# Fitting a minibinder to a bacterial glutamyl-tRNA amidotransferase

How can a small protein cover a surface where greasy side chains lie among charges of both signs? The helices of this bacterial glutamyl-tRNA amidotransferase mix leucine, methionine and phenylalanine with arginine and glutamate, and covering the nonpolar groups risks cutting their charged neighbors off from water.

The target sequence is: MSLRERIEHDFHEARKTRQPEELSALRMLKSSLQNAAIEKRGALTDNEALKVVRTEIKRRKESARTYRSAGRAELAEHEEFEQSVYERYLPVAMEVDVLRALVRRVIEDTQAQGAGDTGRVMGSVMQEVAGRVEGNAVKEIVQRELAQRPAAKN

The starting 80-residue minibinder is: SWRELRAAFEALRRDGPPPPPPPSPAPPLPPDPDDLEILREYVEVARGDPEALFDAAYFLARLDVPAQEELLDQLEAESQ

Here is the predicted structure of the unmutated complex.
Amino acid sequence: MSLRERIEHDFHEARKTRQPEELSALRMLKSSLQNAAIEKRGALTDNEALKVVRTEIKRRKESARTYRSAGRAELAEHEEFEQSVYERYLPVAMEVDVLRALVRRVIEDTQAQGAGDTGRVMGSVMQEVAGRVEGNAVKEIVQRELAQRPAAKN
Amino acid sequence: SWRELRAAFEALRRDGPPPPPPPSPAPPLPPDPDDLEILREYVEVARGDPEALFDAAYFLARLDVPAQEELLDQLEAESQ
């Protein structure tokens, strides 16, 4: 089940159980996903949808902080509720050692030799992490691992 | 009720906007059928509860202005 499908499912469940505050939070998240798809001019991948979810979590945290500093606790609590709803869609974090081992395995399986192979390695790794890690963090590890490979085997 | 939602929404607009979100990348969208249904659900659950009415008003306030007005007009028409 894709991330978009999970969000849609949870929206329909909140409707059946008559939870309007969860409906509202998920409707706003669905709107952000729609806007991102319009900007891309195509359907979002799960990784792209997860980036939207992470962005919305950050925005909710910033808004809550601003409302509290302005003495508007009721608005801050609303933002914090939405934050908690969206956090349910974050994958379990992948430990760096697990990610590094995955990258090394993909490098071996694809016989990647250096920086020219970064894109091919990235494609395989991003499939396997399934959005548990930001693409930039994966790229840094892939580039580091490829740079560490001994040139003597050439 | 619809009248209570409109009063809560106008009070929220008058007393202060939410903090500015990052700029929206897209133009305003027309009302979504889900938006009207969410507002109906809030009105039914609220049954005079000020906290539920506040939550509904806050939801409505985050939509673009043309959508806000259209949804309020639709709810008013349905209540008659």
């Amino acid at each position: 089940m894709s991330l978009r499908e999970r969000i849609e499912h949870d929206f329909h469940e909140a409707r059946k159980t008559r939870q309007p505050e969860e409906l509202s939070a998920l409707r706003m998240l669905k709107s952000s996903l729609q806007n991102a798809a319009i900007e891309k001019r195509g359907a979002l991948t799960d990784n792209e949808a997860l980036k939207v979810v992470r962005t919305e979590i950050k925005r909710r945290k910033e808004s809550a902080r601003t409302y509290r500093s302005a003495g508007r606790a009721e608005l801050a609590e609303h933002e914090e509720f939405e934050q908690s709803v969206y956090e349910r869609y974050l994958p379990v974090a992948m430990e760096v050692d697990v990610l590094r081992a995955l990258v090394r395995r993909v490098i071996e399986d694809t016989q990647a030799q250096g920086a020219g192979d970064t894109g091919r390695v990235m494609g395989s790794v991003m499939q396997e992490v399934a959005g548990r890690v930001e693409g930039n963090a994966v790229k840094e590890i892939v580039q580091r691992e490829l740079a560490q490979r001994p040139a003597a085997k050439n | 009720s619809w009248r209570e939602l409109r009063a809560a929404f106008e009070a929220l607009r008058r007393d202060g906007p939410p903090p500015p979100p990052p700029p929206s990348p897209a133009p305003p969208l027309p009302p979504d059928p889900d938006d009207l249904e969410i507002l109906r659900e809030y009105v039914e659950v609220a049954r005079g509860d000020p906290e539920a009415l506040f939550d509904a008003a806050y939801f409505l306030a985050r939509l673009d202005v043309p959508a806000q007005e259209e949804l309020l007009d639709q709810l008013e028409a349905e209540s008659q």

All structures and binding effects here are computed, so they are presumably reasonable guesses, but none is measured. Each variant is built on and compared with the working design, the best so far. Replacements are always in the binder.

## The second and third helices

How does predicted affinity change with glutamate in place of both Ala11 and Arg62, and phenylalanine in place of Tyr42? It falls, and no reliable complex emerges. In the starting design, Tyr42 hydrogen-bonds to the backbone of target Pro20, which phenylalanine cannot do. Arg62 lies against target Met28 and pairs with target Glu82, which glutamate would repel. Either loss could matter, whereas Ala11 has no steady contact to lose.

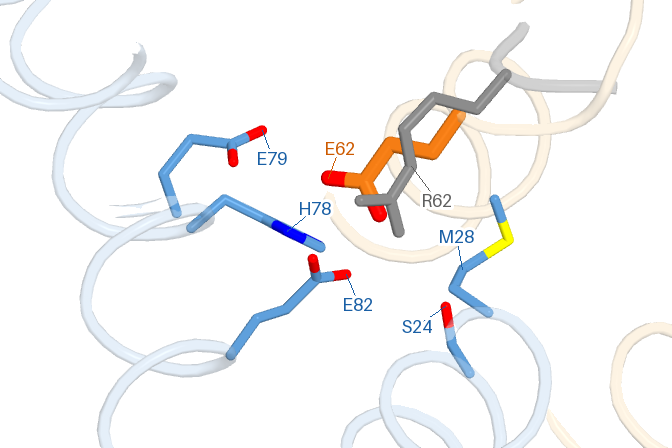
Glutamate in place of Arg62, overlaid on the earlier pose near target Met28 and Glu82, with the old side chain gray, the new one orange and target residues blue. These views use one predicted model apiece and draw its polar contacts as dashes; some don't hold up in repeat predictions, and the text doesn't count them.

Do glutamine in place of Leu29, tyrosine in place of Phe54 and leucine in place of Phe59 make the modelled association less stable? Yes, and the binder's placement becomes uncertain. Leu29 has no consistent partner at this stage, but Phe54 rests on target Glu74 and Leu75, and Phe59 covers target Ser24, Arg27 and Met28. Leucine may fill that last space less well than a flat ring.

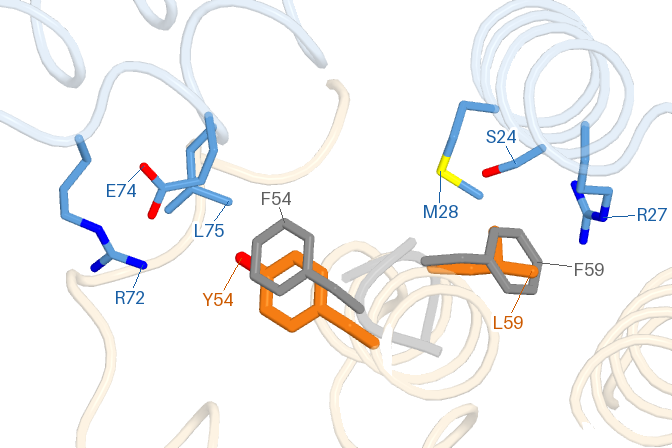
Leucine in place of Phe59 and tyrosine in place of Phe54, with target Ser24, Arg27, Met28, Glu74 and Leu75.

Do tyrosine in place of Glu37 and threonine in place of Asp55 damage predicted binding? They don't; it is about the same. Tyr37 keeps the contact with target Arg15, adds a hydrogen bond to its backbone and reaches target Leu23. Thr55 only grazes target His78, against which aspartate packs. Gain and loss may cancel, and neither replacement is kept.

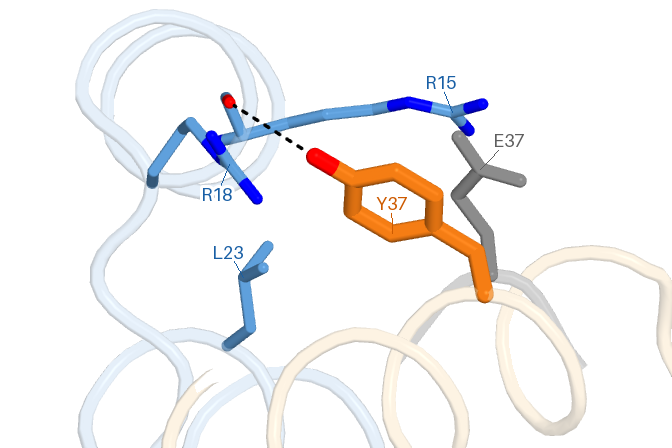
Tyrosine in place of Glu37, beside target Arg15, Arg18 and Leu23.

## Along target Arg18 to Met28

If the binder carried leucine in place of both Pro19 and Glu41, and tryptophan in place of Phe54, would its predicted binding get stronger? Yes, and this becomes the working design. Leu41 gives up a salt bridge to target Arg18 and contact with target Leu23, but still lies against target Arg18 and Pro20. Leucine plausibly suits the proline ring and arginine's hydrocarbon stem, though credit cannot be divided. Trp54 only brushes target Arg72, and Leu19, like its predecessor, hardly reaches target Tyr67, which binder Pro17 now contacts.

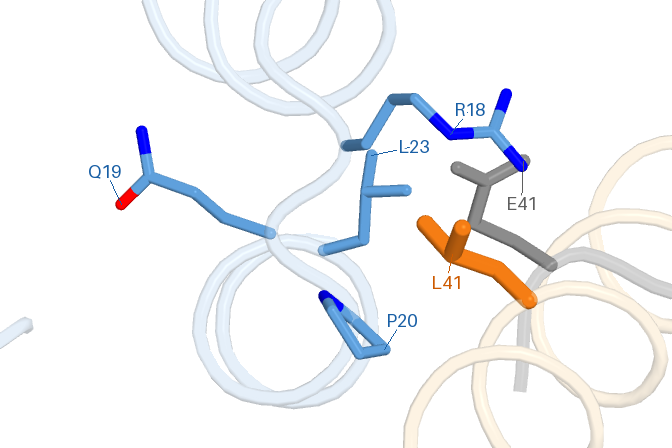
Leucine in place of Glu41, near target Arg18, Pro20 and Leu23.

What is the net effect of glutamate in place of both Ser24 and Leu41, with valine in place of Tyr42? A large loss in predicted binding, with no dependable pose. In the working design, binder Ser24 touches target Asn35, while Leu41 and Tyr42 both cover target Pro20. Short, branched valine lacks tyrosine's reach and hydroxyl, so weakening both contacts with that proline is a likely cost.

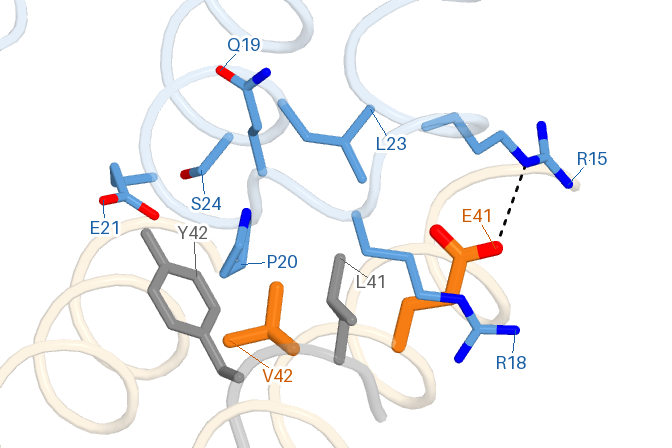
Valine in place of Tyr42 and glutamate in place of Leu41, around target Arg18, Pro20, Glu21 and Ser24.

Is a variant with glutamate in place of Leu41 and arginine in place of both Tyr58 and Gln74 predicted to be affinity-enhancing, affinity-reducing or neutral? Affinity-reducing, without a trustworthy complex to inspect. It gives up Leu41 and also Tyr58, which packs against target His78 and hydrogen-bonds to target Glu79. Gln74 has no lasting contact. No single replacement can be blamed.

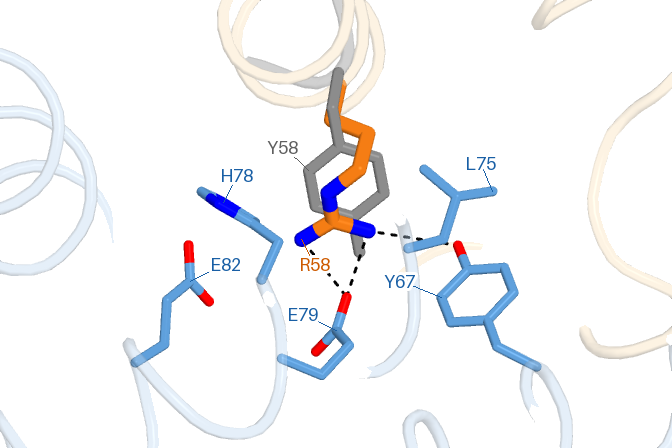
Arginine in place of Tyr58, near target Leu75, His78 and Glu79.

What happens to predicted affinity with glycine in place of Ser24, glutamate in place of Leu41 and alanine in place of Phe59? It falls sharply, and the pose is unresolved. Glycine may loosen the loop beside target Asn35, and alanine would leave a hollow over target Arg27 and Met28. Glu41 recurs among the losses, but always alongside other suspects.

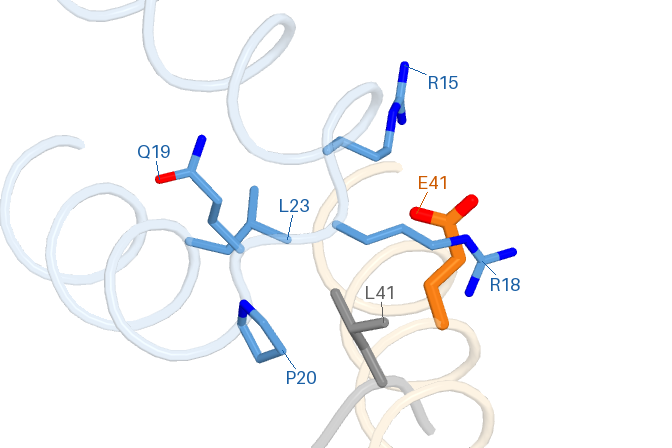
Glutamate in place of Leu41, beside target Arg18, Pro20 and Leu23.

Do methionine in place of Phe59 and histidine in place of Arg62 destabilize the modelled association? Yes, and no convincing arrangement is found. Both original residues touch target Met28. Methionine lacks the ring's rigid face, and histidine, shorter and mostly uncharged, probably cannot maintain the salt bridge to target Glu82.

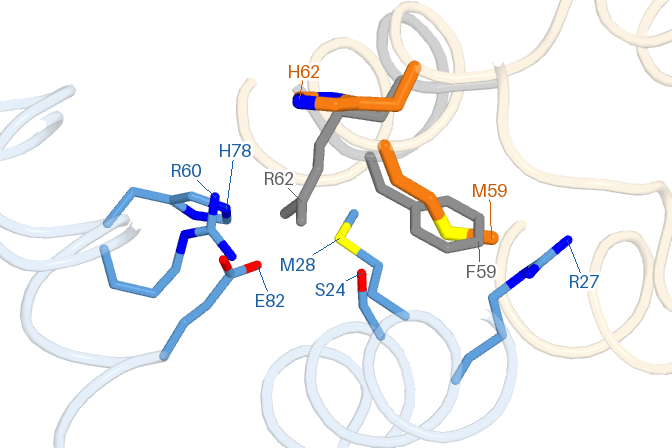
Methionine in place of Phe59 and histidine in place of Arg62, near target Arg27, Met28 and Glu82.

## The flanks and the proline-rich loop

Is predicted binding harmed by methionine in place of Gly16, glutamate in place of Asp34 and phenylalanine in place of Asp55? It isn't; it holds steady, and the working design stays. Glu34 remains against target Phe11 but trades a salt bridge with target Arg15 for one with target Lys30. Phe55 keeps contact with target His78 while removing a negative charge near target Glu21. Met16 finds no partner, and neighboring loop contacts rearrange without net benefit.

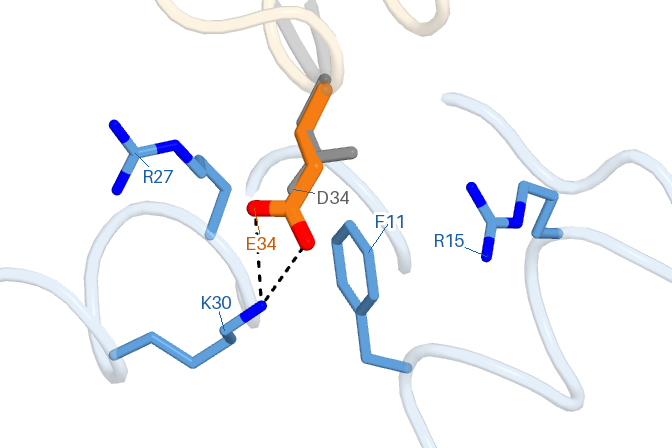
Glutamate in place of Asp34, among target Phe11, Arg15 and Lys30.

Would glutamate in place of Asp15, methionine in place of Pro31 and arginine in place of Trp54 strengthen predicted binding? Yes, and all three are carried forward. The longer Glu15 forms a salt bridge with target Arg72, which aspartate scarcely reaches, although it also approaches target Glu74. Arg54 packs against that glutamate and may offset the repulsion. Met31 just skims target Arg27, and binder Tyr58 gains a hydrogen bond to target Tyr67.

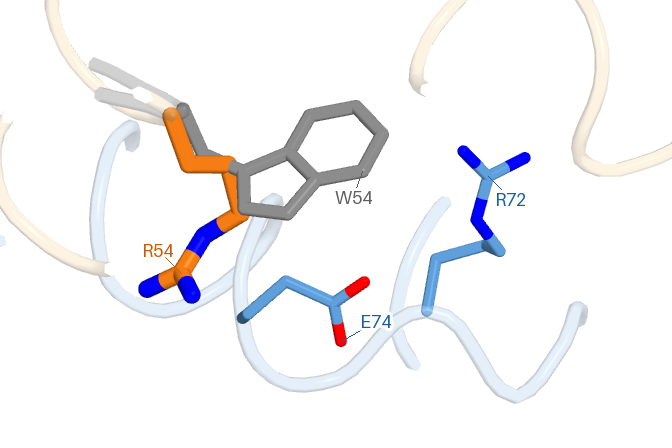
Arginine in place of Trp54, next to target Arg72 and Glu74.

What is the net result of tyrosine in place of Leu29, lysine in place of Glu44 and aspartate in place of Tyr58? A large loss in predicted binding. Leu29 by now rests on target Met28 and Ser31, and tyrosine loses both. Lys44 turns a salt bridge with target Arg18 into repulsion. Asp58 hydrogen-bonds to target His78 but surrenders tyrosine's packing and its hydrogen bonds to target Tyr67 and Glu79. All three plausibly contribute.

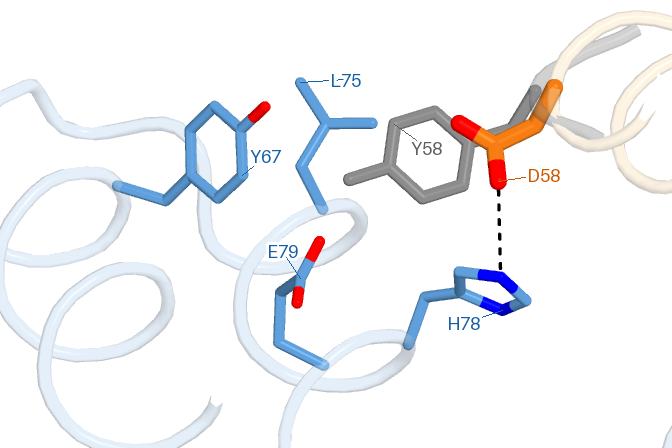
Aspartate in place of Tyr58, with target Tyr67, Leu75, His78 and Glu79.

How should glutamine in place of Ala26 with proline in place of Arg47 be classified? As affinity-enhancing in the prediction, and both are retained. Alanine makes no steady contact, whereas glutamine's longer amide side chain hydrogen-bonds to target Glu56. Position 47 stays clear of the target, so any contribution from proline is probably indirect, perhaps through stiffening its loop.

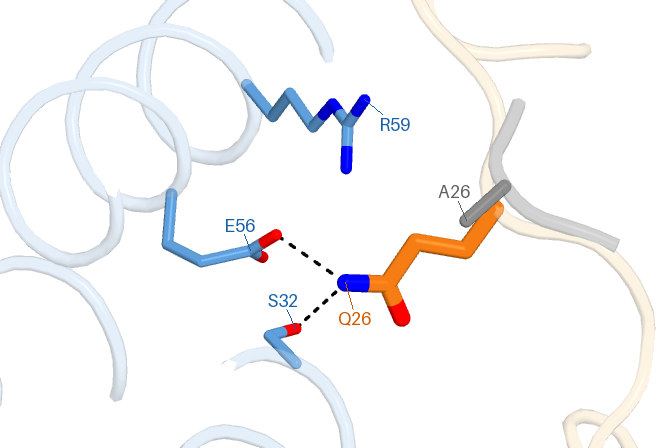
Glutamine in place of Ala26, near target Ser32, Glu56 and Arg59.

How does predicted affinity respond to arginine in place of both Asp55 and Tyr58? It rises, giving a new working design. Arg55 only grazes target Glu21, but the repulsion from aspartate is gone. Arg58 leaves target His78 and Glu79 to lie against target Leu75. Neither forms a salt bridge, so the gain may reflect a better overall charge match and new loop contacts: binder Leu19's backbone hydrogen-bonds to target Arg72, and Gln26 to target Arg60. Arg58's earlier appearance in a losing variant therefore does not rule it out.

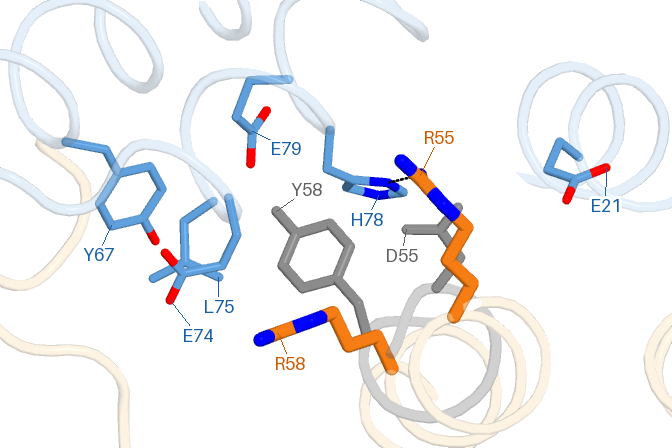
Arginine in place of both Tyr58 and Asp55, with target Glu21, Leu75, His78 and Glu79.

## Around target Arg27 and Met28

Do glutamine in place of Leu29 and glutamate in place of both Leu41 and Arg62 make the modelled association less stable? Yes, much less. Gln29 only brushes the surface that leucine covers. Glu62 still touches target Met28 but now repels target Glu82, and both recent loop hydrogen bonds disappear. Glu41 regains its salt bridge to target Arg18, which is evidently not enough to compensate.

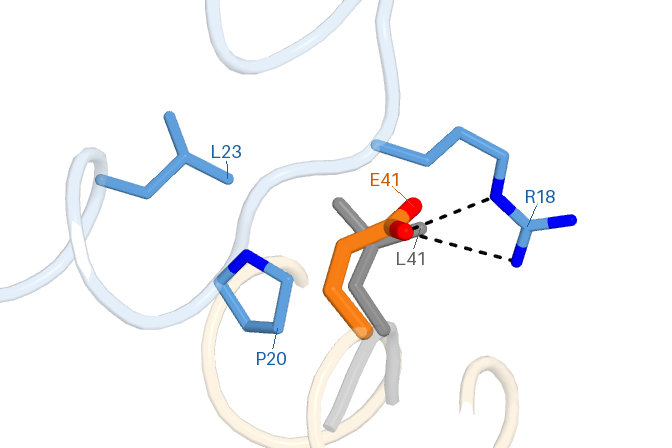
Glutamate in place of Leu41, with target Arg18, Pro20 and Leu23.

Do glutamate in place of Asp34 and isoleucine in place of Phe59 damage predicted binding? They do, severely. Glu34 switches from target Arg15 to Lys30, as it does in the earlier neutral variant, so suspicion falls on Ile59. It keeps target Ser24 but loses target Arg27 and Met28, suggesting that hydrophobicity cannot substitute for the ring's shape. Binder Ile38 and Tyr42 also lose some packing.

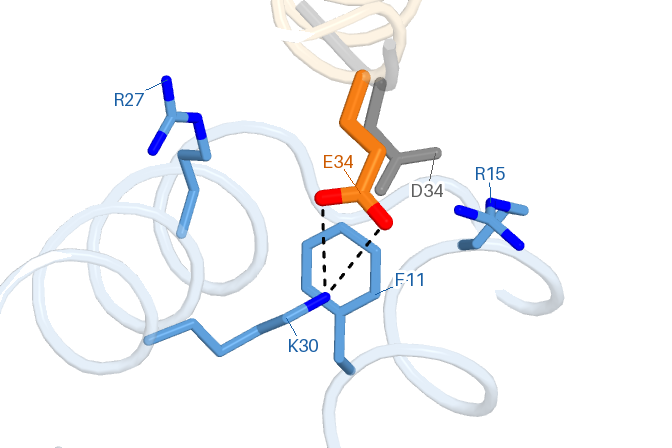
Glutamate in place of Asp34, near target Phe11, Arg15, Arg27 and Lys30.

With glutamine in place of Leu29 and alanine in place of Arg62, would predicted binding get stronger? No, it would weaken greatly, and the binder shifts position. Gln29 loses target Met28 and Ser31, while Ala62 hardly reaches that methionine and cannot pair with target Glu82. Uncovering the methionine from two sides may explain the shift, in which the loop loses target Thr66, Ala70 and Arg72.

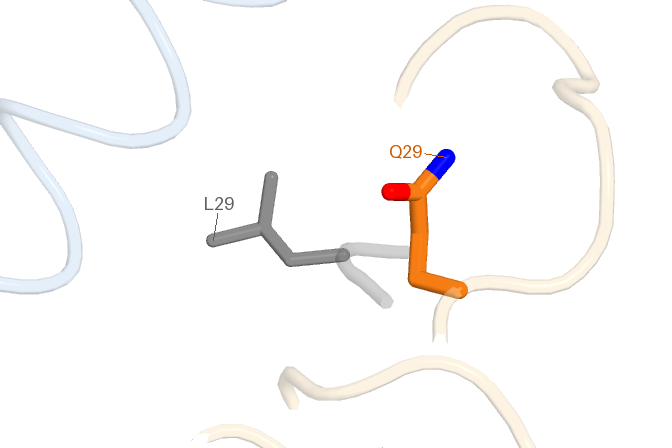
Glutamine in place of Leu29, with the old binder overlaid on the new pose and no target residue near enough to draw.

## What this target wants

The best design is the variant that introduces Arg55 and Arg58 together. It is predicted to bind far better than the start, with a confidently modelled interface.

Its sequence is: SWRELRAAFEALRREGPPLPPPPSPQPPLPMDPDDLEILRLYVEVAPGDPEALRRAARFLARLDVPAQEELLDQLEAESQ

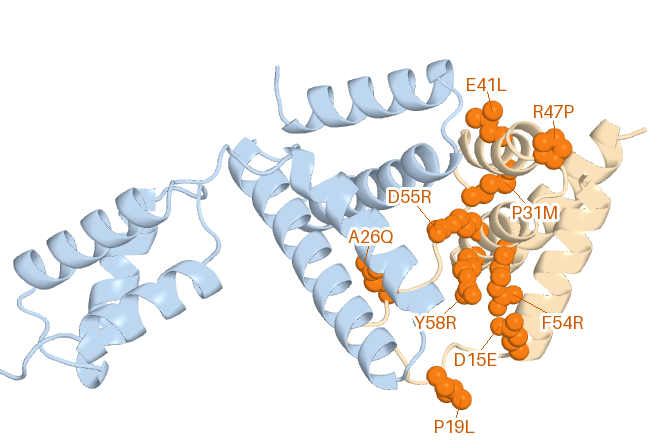
The final complex, with the target pale blue, the binder pale orange and side chains that differ from the start as orange spheres.

The predictions favor a nonpolar center. Binder Phe59 and Leu29 cover target Met28, Ile38 lies against target Phe11 and Leu23, and Leu41, Tyr42 and Val45 surround target Pro20. Arg62 supplies both a long stem for target Met28 and a positive tip for target Glu82.

Around that center, they favor charges matched to each flank. Acidic binder residues at 34, 35, 37 and 44 meet target Arg15, Arg27 and Arg18, while arginines at 54, 55 and 58 suit the more acidic side. The proline-rich loop extends the interface, with Gln26 hydrogen-bonding to target Glu56 and Arg60.

They disfavor replacing the aromatic ring at 59, shortening or acidifying Arg62, losing Tyr42, putting glutamine or tyrosine at 29, returning glutamate to 41, and placing lysine at 44 or aspartate at 58. Because every variant combines replacements, these preferences are inferences, best supported where they recur.